Mutating a nanobody against a Bacteroides fragilis HTH protein

The starting design is a 126-residue nanobody, and the modelling cannot say with confidence how it sits on its target, a helix-turn-helix (HTH) domain-containing protein from Bacteroides fragilis. Every structure and binding effect here is a prediction from computer-built interfaces, with nothing measured.

The target sequence, possibly one domain of the protein: MKTLDRIRKIVQLHKLIQTERTGSSKKLSFSLNLSQRTVQLYLDELRDMGAEVLYDQIRCTYYYKNRFDIEFHLSIVVEEKNK

The starting nanobody: QVQLVESGGGLVQAGGSLRLSCAASGRTDDIRAMGWFRQAQGKEREFVATITVGFGLPYYTNSVKGRFTISRDDATNTVYLQMNSLKPEDTAIYYCAAALPGGRFKPGVASSYNYWGQGTQVTVSS

The two are predicted to dock like this:
Amino acid sequence: MKTLDRIRKIVQLHKLIQTERTGSSKKLSFSLNLSQRTVQLYLDELRDMGAEVLYDQIRCTYYYKNRFDIEFHLSIVVEEKNK
Amino acid sequence: QVQLVESGGGLVQAGGSLRLSCAASGRTDDIRAMGWFRQAQGKEREFVATITVGFGLPYYTNSVKGRFTISRDDATNTVYLQMNSLKPEDTAIYYCAAALPGGRFKPGVASSYNYWGQGTQVTVSS
Repeated sequence: MKTLDRIRKIVQLHKLIQTERTGSSKKLSFSLNLSQRTVQLYLDELRDMGAEVLYDQIRCTYYYKNRFDIEFHLSIVVEEKNK
Repeated sequence: QVQLVESGGGLVQAGGSLRLSCAASGRTDDIRAMGWFRQAQGKEREFVATITVGFGLPYYTNSVKGRFTISRDDATNTVYLQMNSLKPEDTAIYYCAAALPGGRFKPGVASSYNYWGQGTQVTVSS
């Protein structure tokens, strides 16, 4: 998986957890085009970073119990060649 | 149940480059991070770099930042350490390490890693 595509999926996962719209791990696997194993690795890595990621079986969603946010710093620089 | 095989070590002039490889085999499905430690003669083993399997986040010790780049090939379960601008102080045995899930993972802490390779010698001459 290319780095940019991986970052895109991380951002998507984070947003789904923040807005409490993930569905189950199986639905996440489908939505992100990732294996369920990879989804679990992503969730574990969020937890390593300090996120308290829990699953609500009644609402069928993962959510953050603590205040947790990820800042991605991406810039695109377009320069014209000098003659 | 995870085997780690390092390669790419050798003798190189100061300012030169080497690329280390570490291939993981066996029960690799649960590996959450792979990285490199090094041990110079007469010194304690020290953290060099690690990369997580999920997000692909690299971590480096300060002395190698800007000179070393860690990367991972998902398809082959192989981690690479590109070492540029090598210094005599980089001379050491470089060990590959792999971490499994469970507990809090601390990239720079050797006890976070469950499996270790046999090591590959890197010697940087002046």

Residues are numbered sequentially along each chain, not by an antibody scheme. Mutations are always in the nanobody, and each mutant is compared with the baseline, the best design up to that point.

G54S gives a small polar side chain to Gly54 in CDR2, which has no reliable contacts in the unsettled starting design. The mutation is expected to lower affinity for the target. The mutant has no settled pose either, so the structure offers no reason.

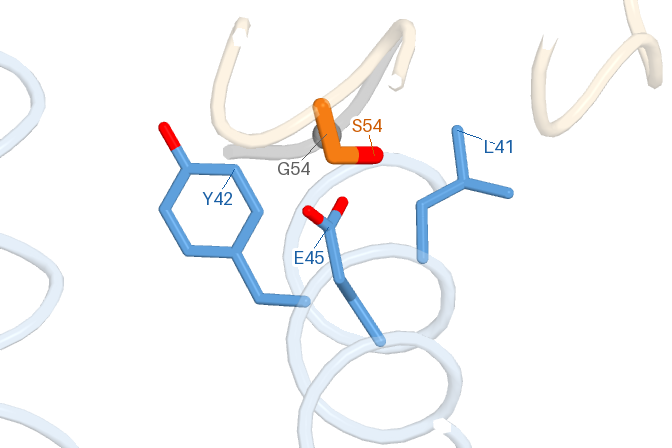
G54S near target Leu41, Tyr42 and Glu45, with the old side chain gray, the new one orange and the target's residues blue. Throughout, dashed lines are the polar contacts of just the one model drawn; the text goes by what most predictions agree on, which may be fewer bonds.

F55L replaces the aromatic ring next door, whose partners are equally unknown, with a smaller aliphatic group. The binder ends up binding worse in the prediction. Its placement stays uncertain, and a loss of useful hydrophobic surface is only a guess.

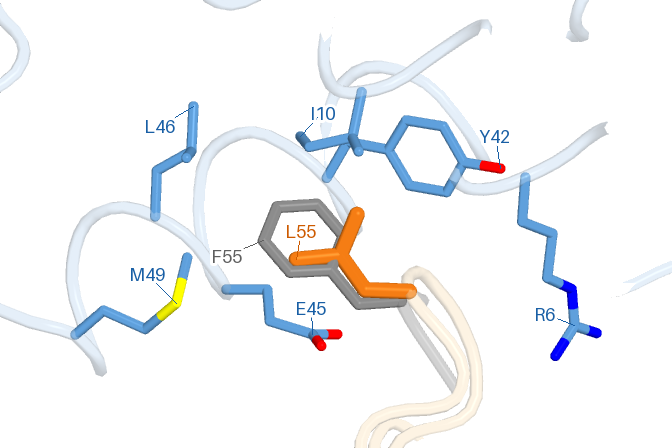
F55L with target Arg6, Ile10, Tyr42, Glu45, Leu46 and Met49.

G54I puts a branched, hydrophobic side chain on the still unplaced Gly54. Relative to the baseline, it makes the predicted interaction weaker, and no dependable pose emerges. Serine and isoleucine differ greatly in polarity, so the trouble may lie in giving up glycine itself.

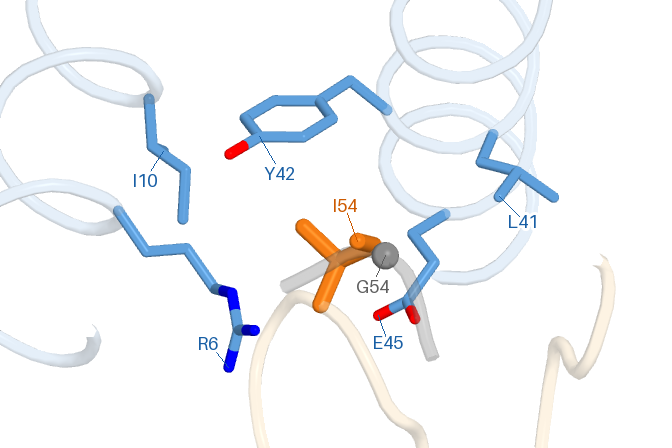
G54I with target Arg6, Ile10, Leu41, Tyr42 and Glu45.

T52K swaps the short Thr52 of CDR2, also without known partners, for a long, positively charged lysine. The modelled association seems to deteriorate. There are again no trustworthy contacts to explain why.

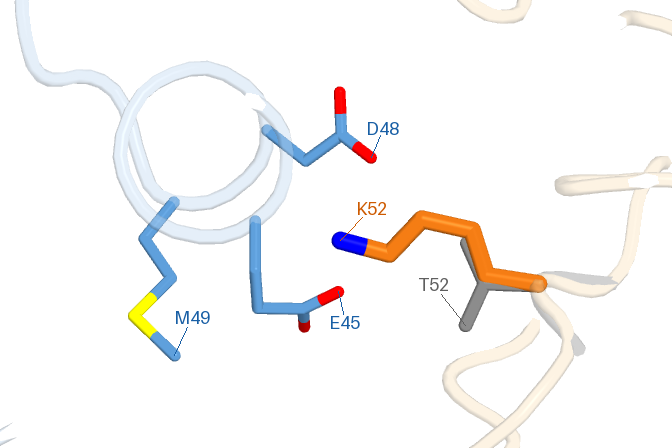
T52K with target Glu45, Asp48 and Met49, the old binder laid onto the new pose.

G56R puts arginine at the other CDR2 glycine, Gly56, which has no assignable contacts. It yields a tighter predicted binder and becomes the baseline. The nanobody now has a definite pose, with Arg56 packed against the target's Arg6. Two positive charges this close would be expected to repel, but arginines can stack their flat ends and lie along each other's carbon chains. That packing, or a less floppy loop, may outweigh the repulsion.

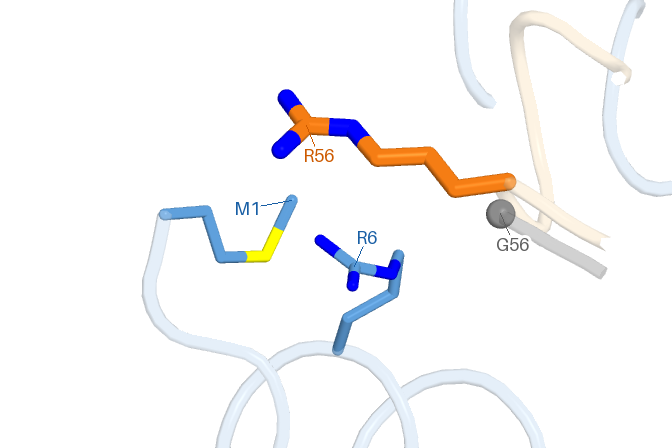
G56R with target Met1 and Arg6.

R104H changes a CDR3 arginine that only grazes the target's Asp48. Afterwards the binder likely binds as before, by the prediction, and the baseline keeps Arg104. The histidine makes no lasting contact with the target, which suggests that the original touch contributes little despite the opposite charges.

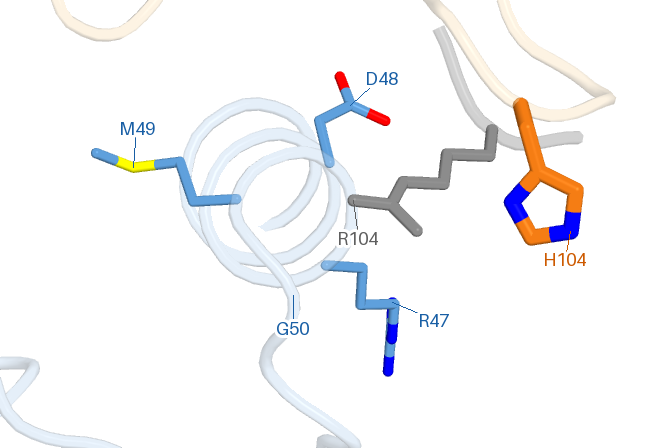
R104H with target Arg47, Asp48, Met49 and Gly50.

G54F returns to Gly54, which can now be seen lying lightly against the target's Arg6, Leu41, Tyr42 and Glu45. The mutation is expected to lower affinity sharply. The pose becomes uncertain again. A glycine surrounded by target residues probably has no room for a ring.

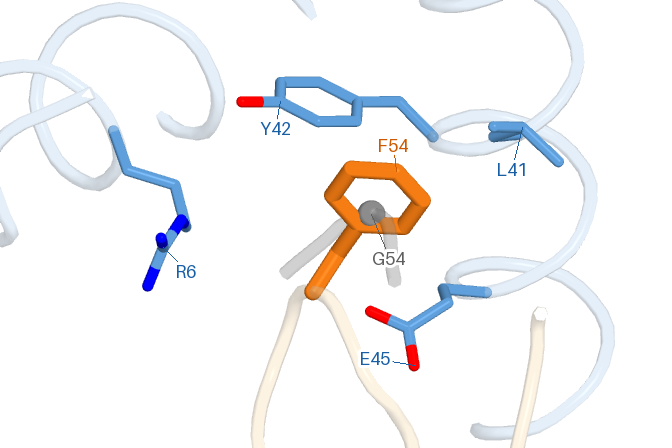
G54F with target Arg6, Leu41, Tyr42 and Glu45.

G54S places serine among those same neighbours, this time with Arg56 present. The binder ends up with much worse predicted binding, and it too loses its defined pose. Small, branched and aromatic replacements have now all fared worse than glycine. Either the space is very tight, or the loop needs a backbone shape that glycine adopts most easily.

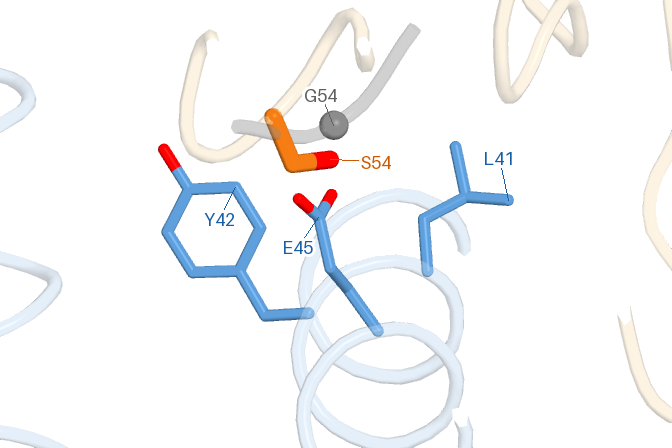
G54S with target Leu41, Tyr42 and Glu45.

R32K changes a CDR1 arginine that forms a salt bridge with the target's Asp48 and a hydrogen bond to the backbone of its Asp44. Relative to the baseline, it makes the predicted interaction stronger, and it is carried forward with G56R. Lys32 gives up the backbone bond but forms salt bridges with both aspartates, while the binder's Phe105 comes to rest against Asp48. Four residues apart, the aspartates share one face of a helix, and lysine's compact charged tip may fit between them more comfortably.

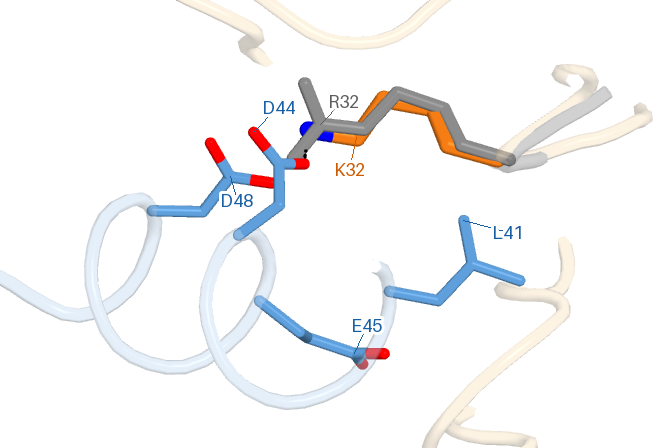
R32K with target Leu41, Asp44, Glu45 and Asp48.

P101L replaces a CDR3 proline that just brushes the target's Asp44. The modelled association seems to improve, and the mutation joins the baseline. Leu101 packs against the target's Leu41 as well as Asp44. Leucine reaches farther than proline's ring, and covering an exposed hydrophobic side chain is a plausible source of the gain.

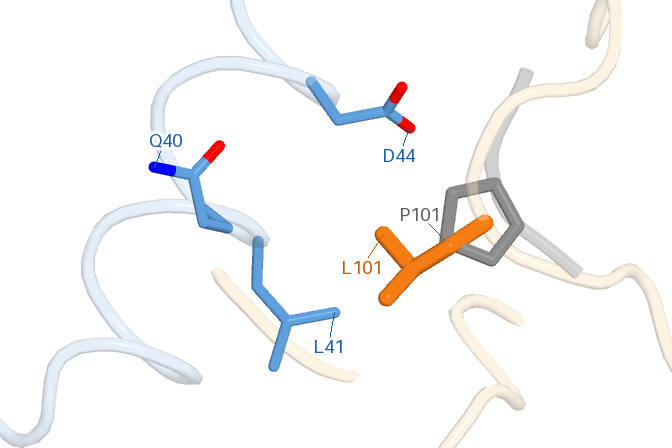
P101L with target Gln40, Leu41 and Asp44.

F55Y adds a hydroxyl to Phe55. In the baseline this ring nestles among the target's Ile10, Tyr42, Glu45, Leu46 and Met49, and its backbone hydrogen bonds to Arg6 and Glu45. The mutation yields a far looser predicted binder, and the model can no longer place the nanobody reliably. The pocket is mostly hydrophobic, so the hydroxyl may crowd it or be buried without a partner. With the earlier leucine result, this suggests a site sensitive to both shape and polarity.

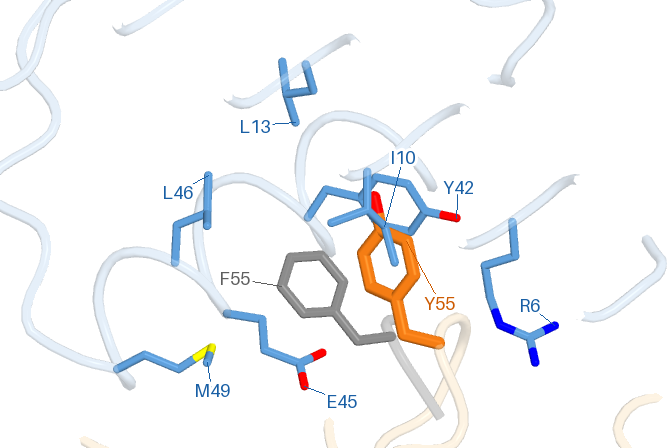
F55Y with target Arg6, Ile10, Leu13, Tyr42, Glu45, Leu46 and Met49, the mutant laid onto the earlier design's pose.

D29S removes the charge from Asp29 in CDR1, whose backbone hydrogen bonds to the target's Arg37. After it, the binder is predicted to bind about as before, so Asp29 stays. Ser29 makes the same bond, as one might expect of a contact that does not use the side chain.

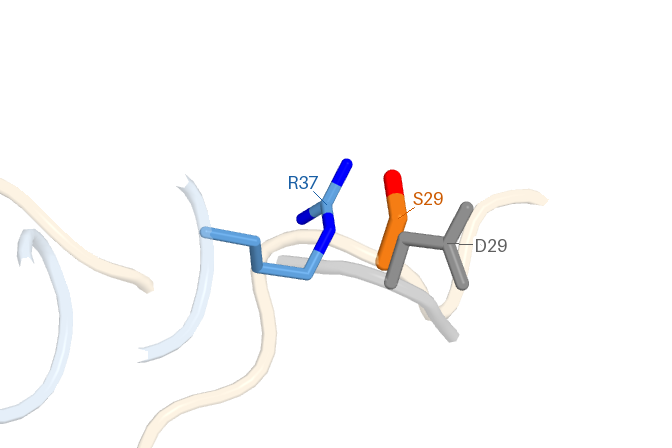
D29S with target Arg37.

Y59V shrinks a CDR2 tyrosine that has only glancing contact with the target's Met49. It is expected to lower affinity greatly. Val59 has no consistent contact with the target, but losing so light a touch hardly explains so large a drop. The tyrosine may help support the nanobody's own loops.

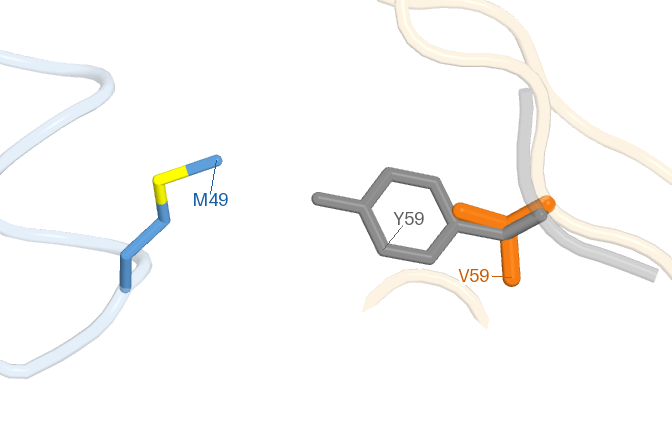
Y59V with target Met49.

D29N turns Asp29, with its backbone bond to the target's Arg37, into a neutral amide of similar shape. The binder ends up binding about as well as before in the model, and the baseline is unchanged. The bond survives, so the negative charge appears dispensable even with an arginine nearby.

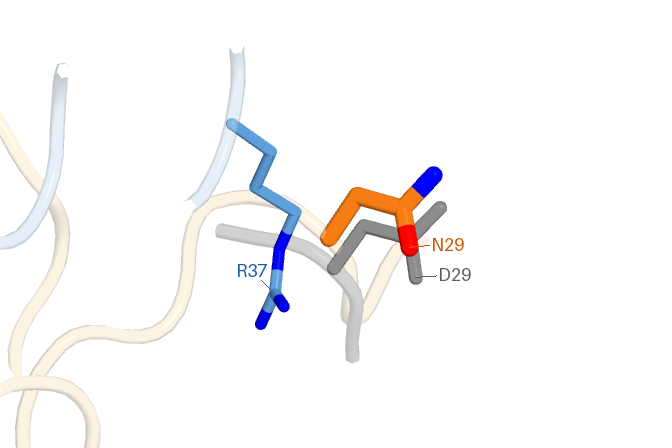
D29N with target Arg37.

T52N alters Thr52, which in the baseline both hydrogen bonds to the target's Glu45 and packs against it. The mutation makes the predicted interaction much weaker. Asn52 still packs on Glu45 but loses the hydrogen bond, and a new bond from the backbone of the binder's Gly54 to that glutamate does not make up the difference. Since lysine also did worse here, threonine's short reach and well-placed hydroxyl probably matter more than polarity in general.

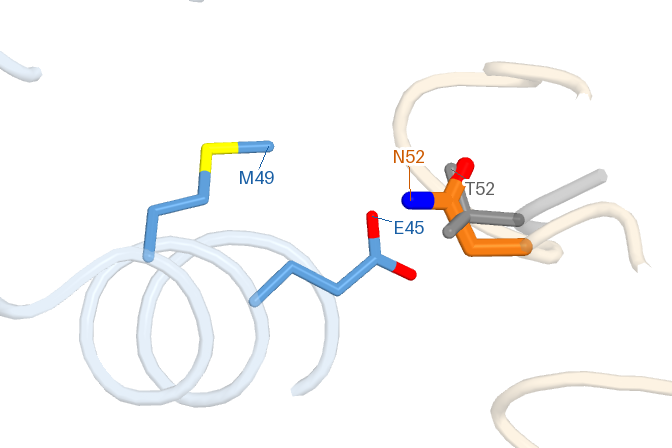
T52N with target Glu45 and Met49.

L101R puts a positive charge in place of the leucine that packs on the target's Leu41 and Asp44. The modelled association seems to deteriorate. Arg101 still rests on Leu41, but it loses the packing on Asp44 and forms no salt bridge with it. Of proline, leucine and arginine, leucine does best, apparently because this spot rewards a nonpolar side chain with enough reach.

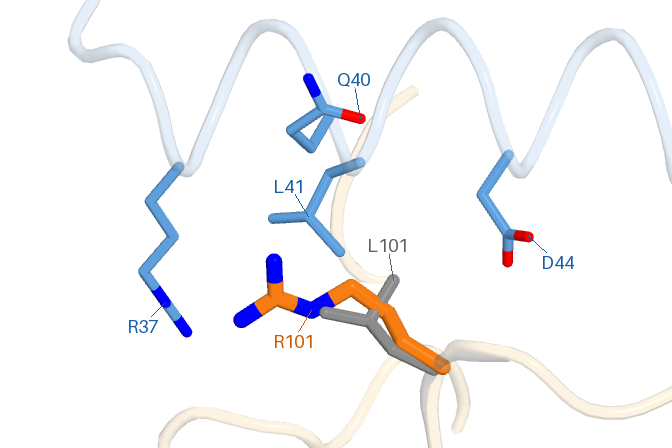
L101R with target Arg37, Gln40, Leu41 and Asp44.

D29Q tries a longer amide at Asp29, the residue whose backbone meets the target's Arg37. It yields a binder predicted to be equivalent to the baseline, and it is not kept. Gln29 preserves the backbone bond, just as serine and asparagine do. Among these polar residues, neither length nor charge seems to matter much.

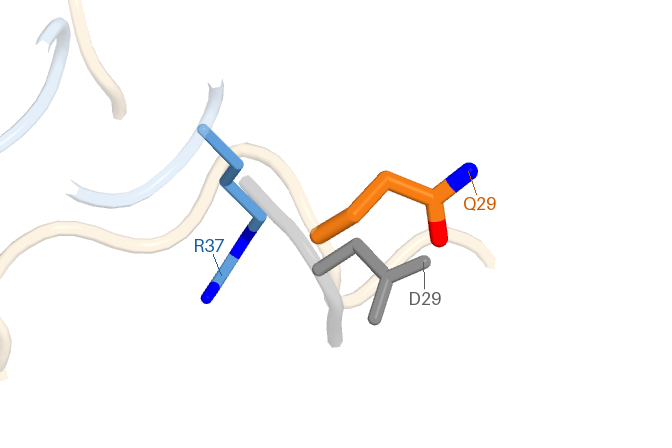
D29Q with target Arg37.

K32R restores arginine where Lys32 bridges the target's Asp44 and Asp48, now with Leu101 present. After it, the binder is predicted to bind far more loosely. Yet Arg32 forms salt bridges with both aspartates, packs on Asp44 and hydrogen bonds to its backbone, while the binder's Leu101 gains contact with the target's Gln40. These contacts do not explain the loss, though the bulkier arginine may shift the fit unfavorably. Lysine comes out ahead in both comparisons, so a richer set of contacts need not mean a better design.

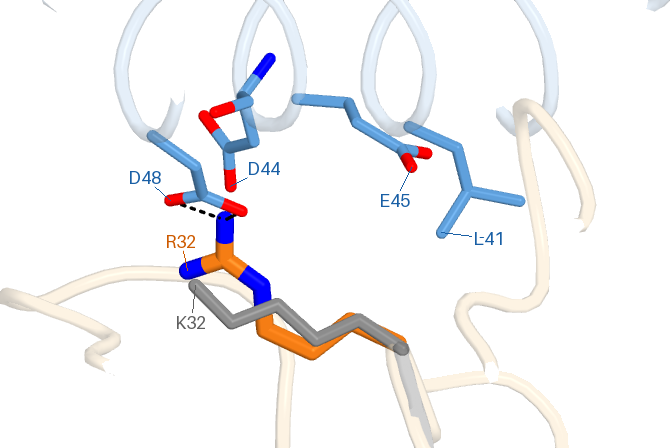
K32R with target Leu41, Asp44, Glu45 and Asp48.

L57R places a charge on a CDR2 leucine that skims the target's Glu45 and Met49. It is expected to leave affinity intact, and Leu57 remains. Arg57 skims the same residues without forming a salt bridge to the glutamate, which suggests a position at the edge of the interface.

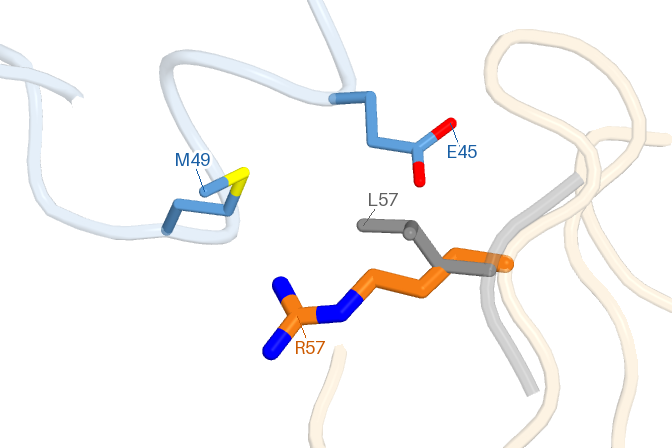
L57R with target Glu45 and Met49.

The best design overall is R32K+G56R+P101L. It is predicted to bind far better than the starting nanobody, and its modelled interface is a confident one.

Its sequence: QVQLVESGGGLVQAGGSLRLSCAASGRTDDIKAMGWFRQAQGKEREFVATITVGFRLPYYTNSVKGRFTISRDDATNTVYLQMNSLKPEDTAIYYCAAALLGGRFKPGVASSYNYWGQGTQVTVSS

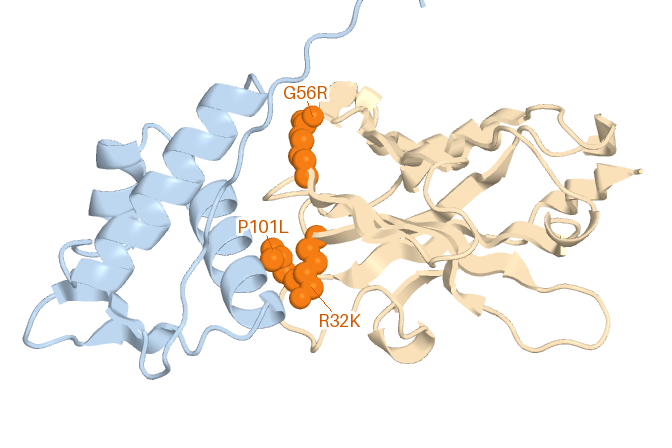
The whole final complex, with the target pale blue, the binder pale orange and the side chains that differ from the start shown as orange spheres.

The site on this target is helical, made up of Arg6, Ile10 and much of the stretch from Arg37 to Met49. At its hydrophobic pocket, the predictions favor a plain aromatic ring, the binder's Phe55, whose backbone also bonds to the target's Arg6 and Glu45. The rest of CDR2 fits around that anchor, with glycine at 54, a threonine hydroxyl at 52 for the target's Glu45, and arginine at 56 against the target's Arg6. Tyrosine at 59 is worth keeping too, although its contacts do not show why.

The target's acidic pair, Asp44 and Asp48, is best served in the predictions by lysine at binder position 32, with Phe105 packing on Asp48. The target's Leu41 favors nonpolar cover, supplied by the binder's Val53 and Leu101. Binder position 29 meets the target's Arg37 through its backbone and accepts several polar side chains, while 57 and 104 each tolerate the replacement tried.

The predictions argue against adding a side chain at 54, using leucine or tyrosine at 55, lysine or asparagine at 52, valine at 59, or arginine at 32 or 101. They also give no support to adding positive charge simply because an acidic residue is close. On this surface, charge appears to help where the side chain carrying it also fits.